The target is thiamine-phosphate synthase from Enterobacterales, an enzyme of vitamin B1 synthesis, and the sequence used may cover only part of it.

Target sequence: MALLTFPATEQRLGLYPVVDSVEWIEHLLKAGVRTIQLRIKDLPEQAVESDIAHAIALGRHYQARLFINDYWQLAIKHCAYGVHLGQEDLDIARSSSDQQRAASSRTFHT

Starting binder, a nanobody of 113 residues: EVQLVESGGGVVQPGGSLRLSCVASRITSSSHIMAWYRQTPGNQRDWLATIRRDGTENYADSVKGRFTVSRDNAKNTVYLQMNSLRPEDTALYYCRDGGNDYWGQGTLVTVSS

The two are predicted to dock like this:
Amino acid sequence: MALLTFPATEQRLGLYPVVDSVEWIEHLLKAGVRTIQLRIKDLPEQAVESDIAHAIALGRHYQARLFINDYWQLAIKHCAYGVHLGQEDLDIARSSSDQQRAASSRTFHT
Amino acid sequence: EVQLVESGGGVVQPGGSLRLSCVASRITSSSHIMAWYRQTPGNQRDWLATIRRDGTENYADSVKGRFTVSRDNAKNTVYLQMNSLRPEDTALYYCRDGGNDYWGQGTLVTVSS
């Protein structure tokens, strides 16, 4: 059996907001929401890293399940709760499985 | 339907300056992150700069020091000030909202000697 570094999330997440800004994440967390996805599309990592890091820190502070869409390398670097990846990205992320921090993140395949 | 409309392109001499604008013209969902790209025929779009709602800027090495991104959140408008233009800056320039997959028509910049 092949070793997986990004296991599929084991629990049902239900409906949760998908947002593109840290400002919205903070509003939702203060309102009591505890499952959120940050989704920023098609920008280079250098342009989004500070937002991703900030979102992850907020999620940790509120003990929330905050998922990072697509940017799995930054999610691992900043110790995110989890990532949301499509199948193509998931295949790429699994082929890079030498990254031990993948076990601290959860993957939800859509 | 959300549209991003780039404007301000034109013909300019090497060493010259241009200011590009990008405005959401139909429905405003002012994105947290806005970006500028450029594209020459037959090539991929190259990222140039981003600006966040709070004004924080990031630049590609190729334009750092020559290009400045800014935004006016009240007008849902993003600007790209291009200085010290070179012939290799000739391209179709696009803005992009990082929260969606929409690309505008672009605005053409020609730097000719």
């Amino acid at each position: 059996m092949a070793l997986l570094t990004f296991p599929a999330t084991e629990q049902r997440l239900g409906l949760y907001p998908v947002v593109d800004s840290v400002e919205w994440i903070e509003h939702l967390l203060k309102a009591g929401v505890r499952t959120i996805q940050l989704r920023i599309k098609d920008l280079p990592e250098q342009a989004v890293e500070s937002d991703i890091a900030h979102a992850i820190a907020l999620g940790r502070h509120y003990q929330a399940r905050l998922f990072i869409n697509d940017y799995w390398q930054l999610a691992i670097k900043h110790c995110a709760y989890g990532v949301h990846l499509g199948q193509e990205d998931l295949d790429i992320a699994r082929s890079s499985s030498d990254q031990q921090r993948a076990a601290s993140s959860r993957t939800f395949h859509t | 339907e959300v549209q991003l409309v780039e404007s301000g392109g034109g013909v300019v001499q090497p060493g010259g300056s241009l200011r590009l604008s990008c405005v959401a013209s139909r429905i405003t969902s002012s994105s947290h992150i806005m970006a500028w790209y450029r594209q020459t025929p037959g090539n991929q779009r190259d990222w140039l700069a981003t600006i966040r709602r709070d004004g924080t800027e990031n630049y590609a090495d190729s334009v750092k020091g020559r290009f400045t991104v800014s935004r006016d959140n009240a007008k849902n408008t993003v600007y790209l000030q291009m200085n010290s233009l070179r012939p290799e800056d000739t391209a179709l320039y696009y803005c992009r909202d990082g929260g969606n997959d929409y690309w505008g028509q672009g605005t053409l910049v020609t730097v000719s000697s």

The site on the target comprises loop residues Asp20 and Ser21, a loop running from Arg39 to Pro44, and a helical stretch from Gln46 to Asp51. Both chains are numbered sequentially, not by an antibody scheme. All structures and changes in binding described here are computed, not measured. Each mutant is built from, and compared with, the best design so far, called the working design. Replacements are always in the binder.

## Mutant 1

What does Arg53Val/Gly99Asn, in CDR2 and CDR3, do to the starting design?

Result: Predicted affinity falls. The pair removes a positive charge and puts a side chain on a flexible glycine position. Neither the start nor the mutant has a dependable placement on the target, so contacts cannot explain the drop.

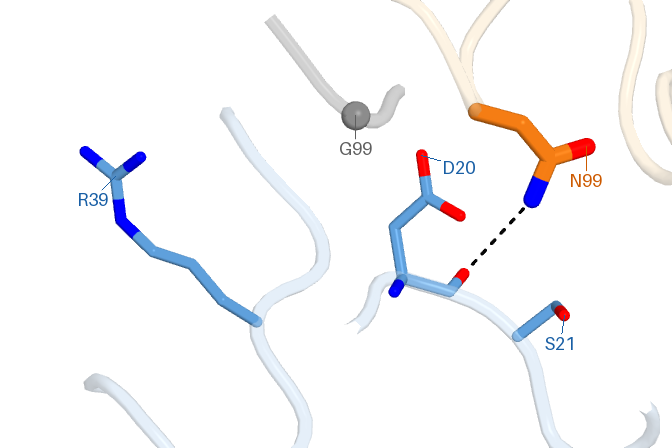
Gly99Asn near target Asp20, Ser21 and Arg39, with the old side chain gray, the new one orange and target residues blue. Only one of the repeated predictions is pictured each time, with dashes for its possible hydrogen bonds; only those that persist from model to model count as bonds in the text.

## Mutant 2

How does the binder respond to Ser31Lys in CDR1?

Result: Predicted affinity is essentially unchanged. A long, positive side chain replaces a small hydroxyl group, but the binding position remains uncertain, and Ser31 is kept.

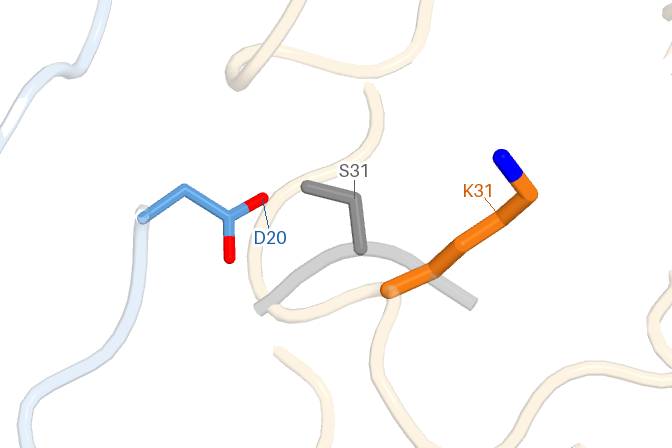
Ser31Lys near target Asp20.

## Mutant 3

What follows from placing an aromatic ring in CDR3 with Gly98Tyr?

Result: The replacement is computed to be unfavorable. Tyrosine adds bulk and restricts the backbone, either of which could matter, though there is no trustworthy complex in which to check.

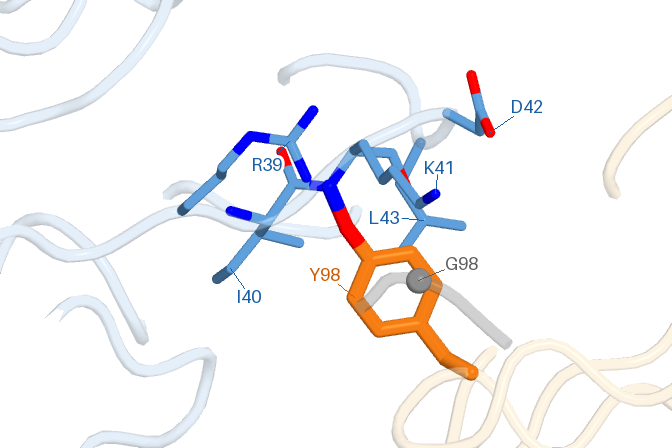
Gly98Tyr beside target residues Arg39 to Leu43.

## Mutant 4

What is the effect of reversing a CDR3 charge with Arg96Glu?

Result: Predicted affinity falls. The binder is not reliably placed with either residue, so no particular contact can be blamed.

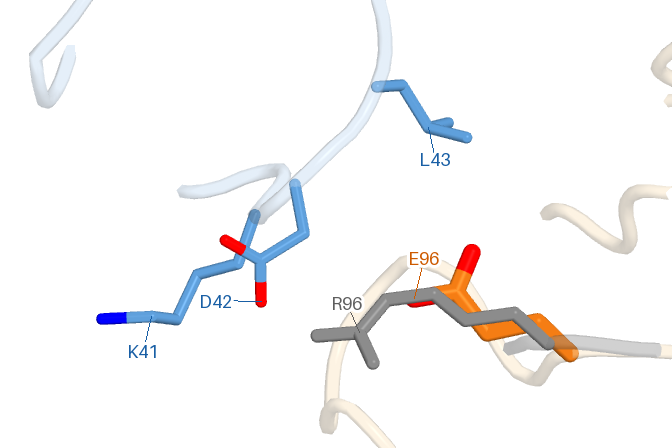
Arg96Glu near target Lys41, Asp42 and Leu43.

## Mutant 5

How does a neutral, polar residue fare at that position, in Arg96Asn?

Result: This is computed to be unfavorable, again without a settled binding position. Glutamate and asparagine are both shorter than arginine and lack its positive charge, which suggests that reach, charge or both matter here. The start remains the working design.

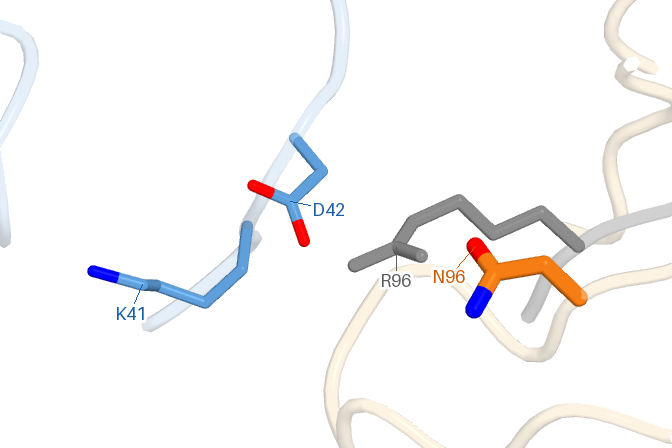
Arg96Asn near target Lys41 and Asp42.

## Mutant 6

What happens with His32Asn/Asp54Ser, in CDR1 and CDR2?

Result: Predicted affinity rises, and a credible complex appears for the first time. Binder Asn32 rests against target Asp20 and Ser21. Its backbone hydrogen-bonds to Asp20, and its side chain bonds to that residue's backbone, a role that suits a small amide. Binder Ser54 only grazes target Glu23, where the former aspartate might have been repelled.

Either replacement could be responsible, since neither is tested alone. Both enter the working design.

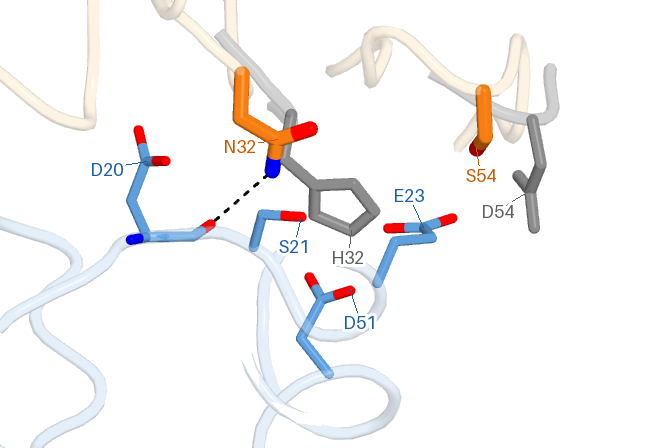
His32Asn/Asp54Ser with target Asp20, Ser21, Glu23 and Asp51.

## Mutant 7

How does the CDR2 pair Arg52Met/Ser54His affect the complex?

Result: Predicted affinity falls sharply, and the binder loses its defined placement. In the working design, binder Arg52 lies against the target helix, forming a salt bridge with Asp51 and a hydrogen bond to the backbone of Ala47. Methionine can supply neither bond. That is a plausible cause, but the larger histidine near target Glu23 may also contribute.

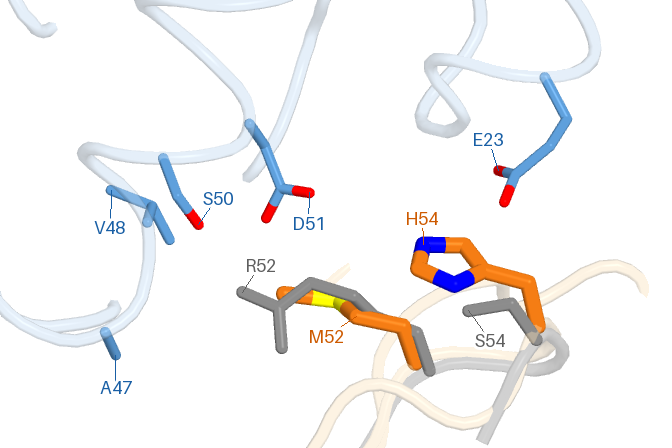
Arg52Met/Ser54His overlaid on the working design's pose, with target Glu23, Ala47 and Asp51.

## Mutant 8

What does Arg96Glu do when made in the current working design?

Result: It is computed to be strongly unfavorable, and no reliable complex remains. Binder Arg96 had formed a salt bridge with target Asp42 and a hydrogen bond to the backbone of target Lys41. Glutamate cannot donate that bond and would face Asp42 with a like charge, which probably explains the loss.

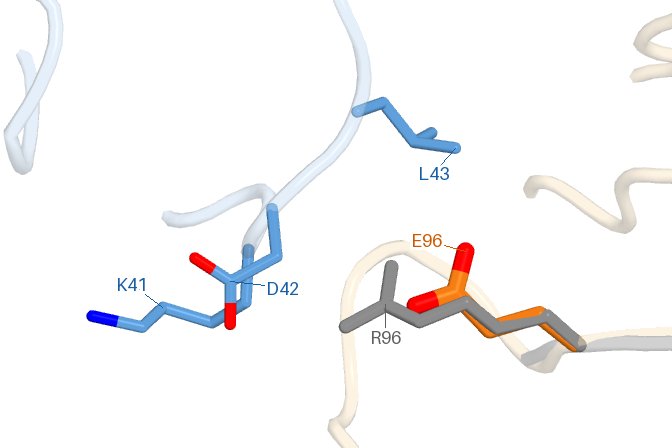
Arg96Glu overlaid on the working design's pose, with target Lys41, Asp42 and Leu43.

## Mutant 9

What comes of exchanging one positive residue for another with Arg96Lys?

Result: Predicted affinity rises by a large margin. Like the arginine, binder Lys96 hydrogen-bonds to the backbone of target Lys41 and lies against Asp42, but the salt bridge is absent. The contacts alone therefore do not explain the gain. Lysine's compact amino group may fit this loop more easily than arginine's broad guanidinium group. Lys96 is carried forward.

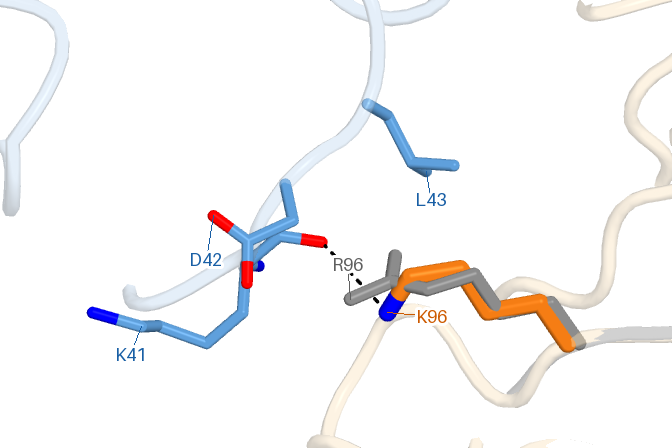
Arg96Lys with target Lys41, Asp42 and Leu43.

## Mutant 10

How does a hydrophobic residue fare in CDR3, with Asn100Ile?

Result: The replacement is computed to be unfavorable. Binder Asn100 has no consistent contact with the target, and isoleucine merely brushes target Lys41. Meanwhile, binder Lys96 gains a salt bridge with target Asp42 but loses its hydrogen bond to the Lys41 backbone. That exchange may be a poor one, and Asn100 stays.

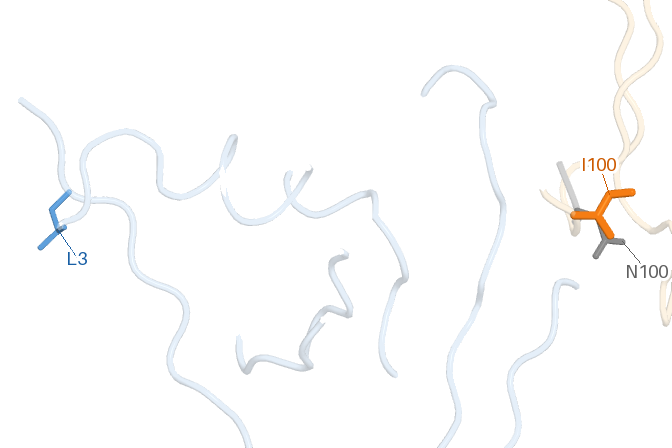
Asn100Ile with target Leu3.

## Mutant 11

What is the effect of the acidic replacement Gly98Glu?

Result: Predicted affinity falls steeply, and the binder's position becomes uncertain. Binder Gly98 makes a backbone-to-backbone hydrogen bond with target Lys41, which brings the chains close together. Although glutamate might seem a good partner for lysine, this result and the earlier tyrosine suggest that the position needs glycine's small size or flexibility.

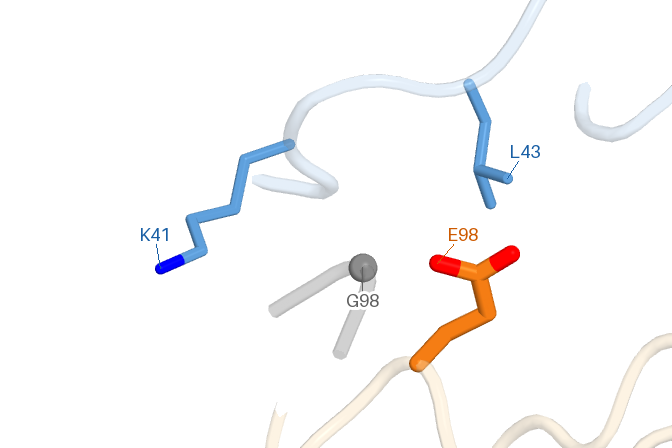
Gly98Glu near target Lys41 and Leu43.

## Mutant 12

What does Thr50Val, a CDR2 replacement of similar size, do?

Result: It is computed to be favorable. Binder Thr50 has only glancing contact with target Leu43 and Ala47, whereas valine sits firmly against Ala47. Exchanging a hydroxyl for a methyl group preserves the branched shape and probably suits this nonpolar patch better. Val50 joins the working design.

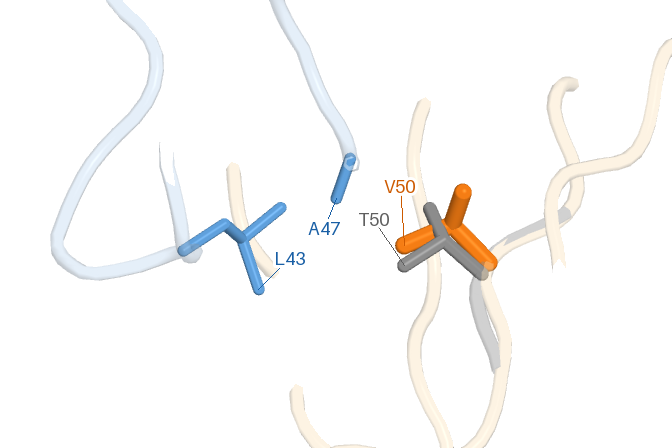
Thr50Val with target Leu43 and Ala47.

## Mutant 13

What follows from adding a hydroxyl group to CDR3 with Gly99Ser?

Result: Predicted affinity stays about level. Serine preserves the hydrogen bond from the binder backbone to target Arg39, and it also touches and hydrogen-bonds to target Asp20. A close approach of like charges, binder Asp97 and target Asp20, disappears too. These apparent gains bring no net benefit, perhaps because polar groups must shed water to pair. Gly99 is retained.

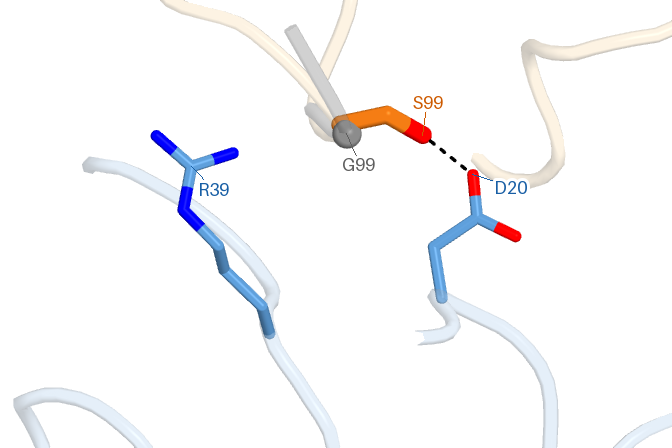
Gly99Ser with target Asp20 and Arg39.

## Mutant 14

How does a negative charge in CDR1, from Ser29Asp, affect the design?

Result: The replacement is computed to be roughly neutral. Neither residue makes lasting contact with the target, which probably explains the tolerance. The working design keeps Ser29.

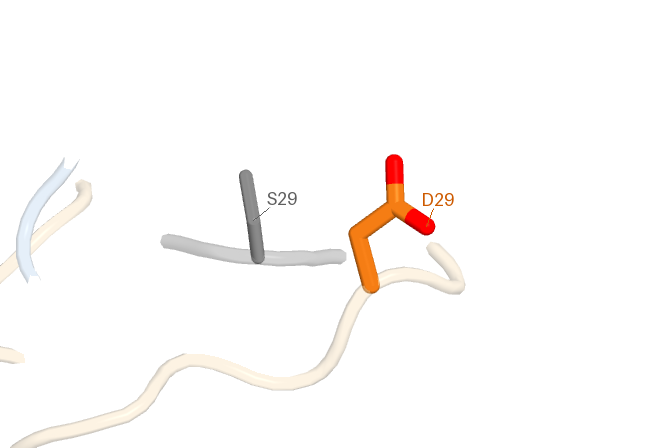
Ser29Asp, with the earlier binder overlaid on the mutant's pose and no target residue near enough to draw.

## Mutant 15

What happens when Ile33Val/Gly99Ser alters CDR1 and CDR3 together?

Result: Predicted affinity falls a long way. Binder Val33 still meets target Ile40 and Leu43, as isoleucine does, and Ser99 behaves as it did alone. However, binder Lys96 loses its hydrogen bond to the backbone of target Lys41.

Because Gly99Ser alone is neutral, the cost probably comes from Ile33Val or from the combination. The shorter valine may fill the hydrophobic patch less completely and let the neighboring loop shift.

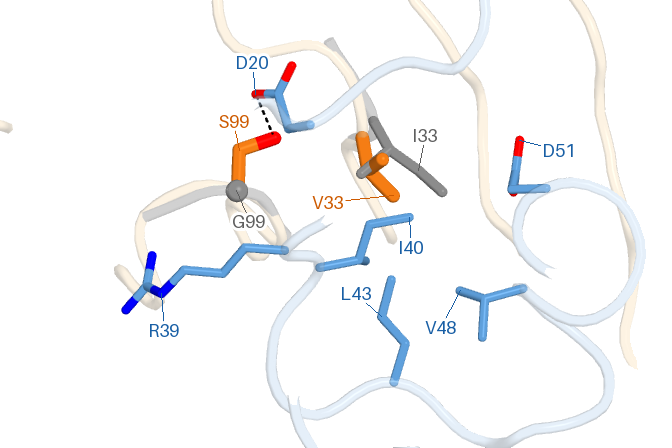
Ile33Val/Gly99Ser with target Asp20, Arg39, Ile40 and Leu43.

## Mutant 16

What is the effect of introducing two arginines with Ser31Arg/Gly98Arg?

Result: The pair is computed to be highly unfavorable, leaving no dependable complex. Previously, binder Ser31 lightly touched target Asp20, and Gly98 bonded backbone to backbone with target Lys41. Position 98 is the likelier cause, since tyrosine and glutamate also fare poorly there, but a cost from Arg31 cannot be excluded.

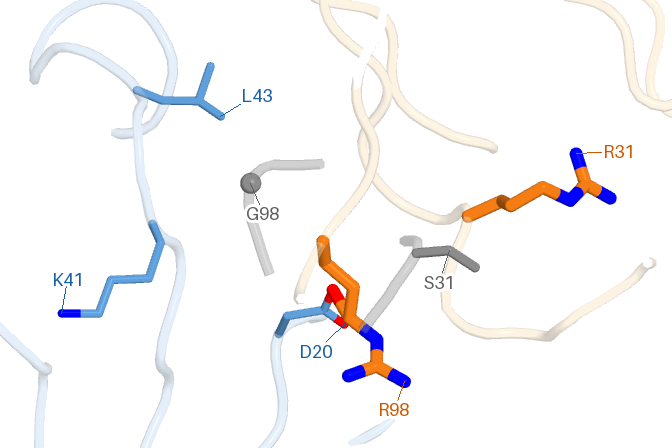
Ser31Arg/Gly98Arg near target Asp20, Lys41 and Leu43.

## Mutant 17

How does the CDR3 pair Lys96Arg/Gly99Ser compare with the working design?

Result: Predicted affinity falls. Binder Arg96 forms a salt bridge with target Asp42 but gives up lysine's hydrogen bond to the Lys41 backbone and its close fit against Asp42 and Leu43. Binder Ser99 bonds to target Asp20, while its backbone bond to Arg39 is lost. Given the single replacements at both positions, the return to arginine is the probable cause.

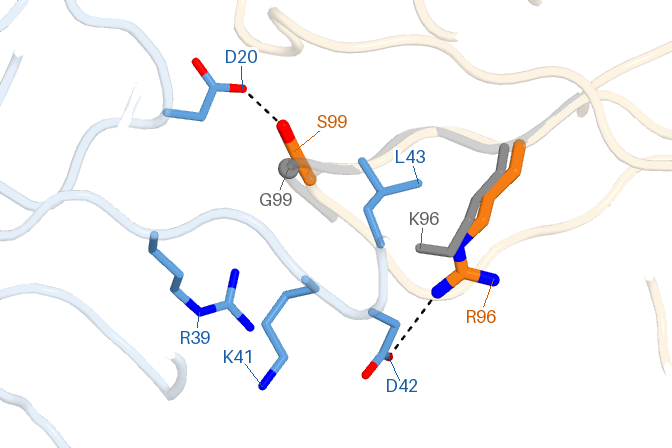
Lys96Arg/Gly99Ser with target Asp20, Arg39, Lys41, Asp42 and Leu43.

## Mutant 18

What does removing a CDR3 charge with Asp101Gln do?

Result: Predicted affinity hardly moves. Binder Asp101 lies against target Lys41 but also near the like-charged Asp42. Glutamine only skims both, so reduced repulsion may be offset by looser contact. Asp101 stays.

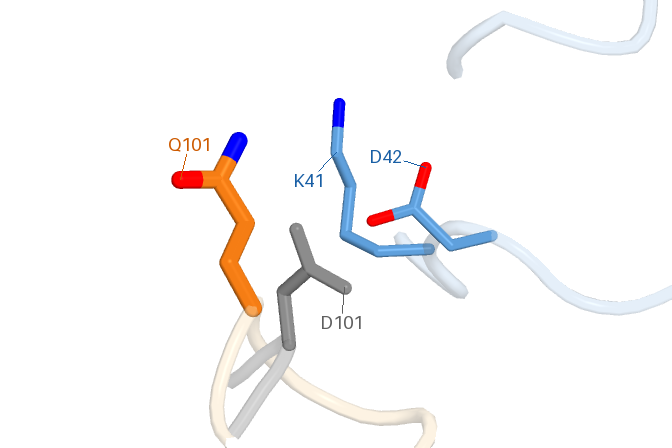
Asp101Gln with target Lys41 and Asp42.

## The resulting design

The best design overall is mutant 12, which carries His32Asn/Thr50Val/Asp54Ser/Arg96Lys. Its predicted affinity is far above that of the start, although the modelled interface is only moderately certain.

Final sequence: EVQLVESGGGVVQPGGSLRLSCVASRITSSSNIMAWYRQTPGNQRDWLAVIRRSGTENYADSVKGRFTVSRDNAKNTVYLQMNSLRPEDTALYYCKDGGNDYWGQGTLVTVSS

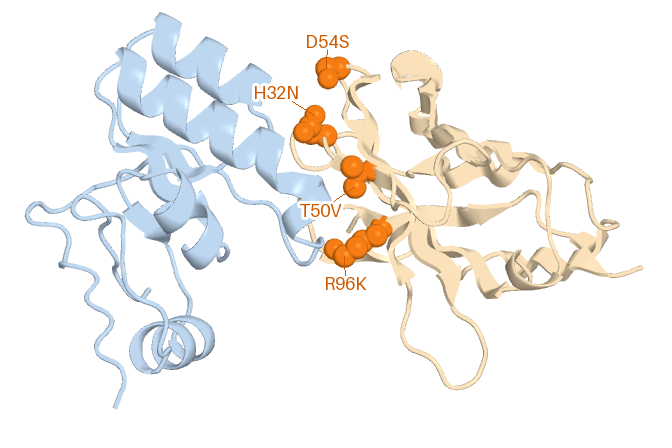
The whole final complex, with the target pale blue, the binder pale orange and the side chains that differ from the start as orange spheres.

## What this target wants from a binder

The predictions favor a CDR3 that follows the backbone of the target's Arg39 to Pro44 loop. They prefer lysine at binder position 96, bonded to the backbone of target Lys41, and glycine at 98, bonded backbone to backbone with the same residue. The backbone at position 99 engages target Arg39, with glycine or serine acceptable in an otherwise unchanged design.

Nonpolar contacts surround this core. The predictions favor binder Ile33 against target Ile40 and Leu43, and Val50 against target Ala47. Two untested framework residues also take part: Tyr37 meets target Leu43 and bonds to the Asp42 backbone, while Trp47 covers target Pro44, Gln46 and Ala47. At the edges, binder Asn32 engages target Asp20 and Ser21, and Arg52 pairs with target Asp51, though both are supported only by double mutants.

The predictions argue against bulky residues at binder position 98, glutamate or asparagine at 96, isoleucine at 100, and probably shortening Ile33 or removing Arg52. They give no reward for the extra hydrogen bond from Ser99 or for neutralizing Asp101. At position 96, they favor lysine's fit against the target loop over arginine's salt bridge to target Asp42.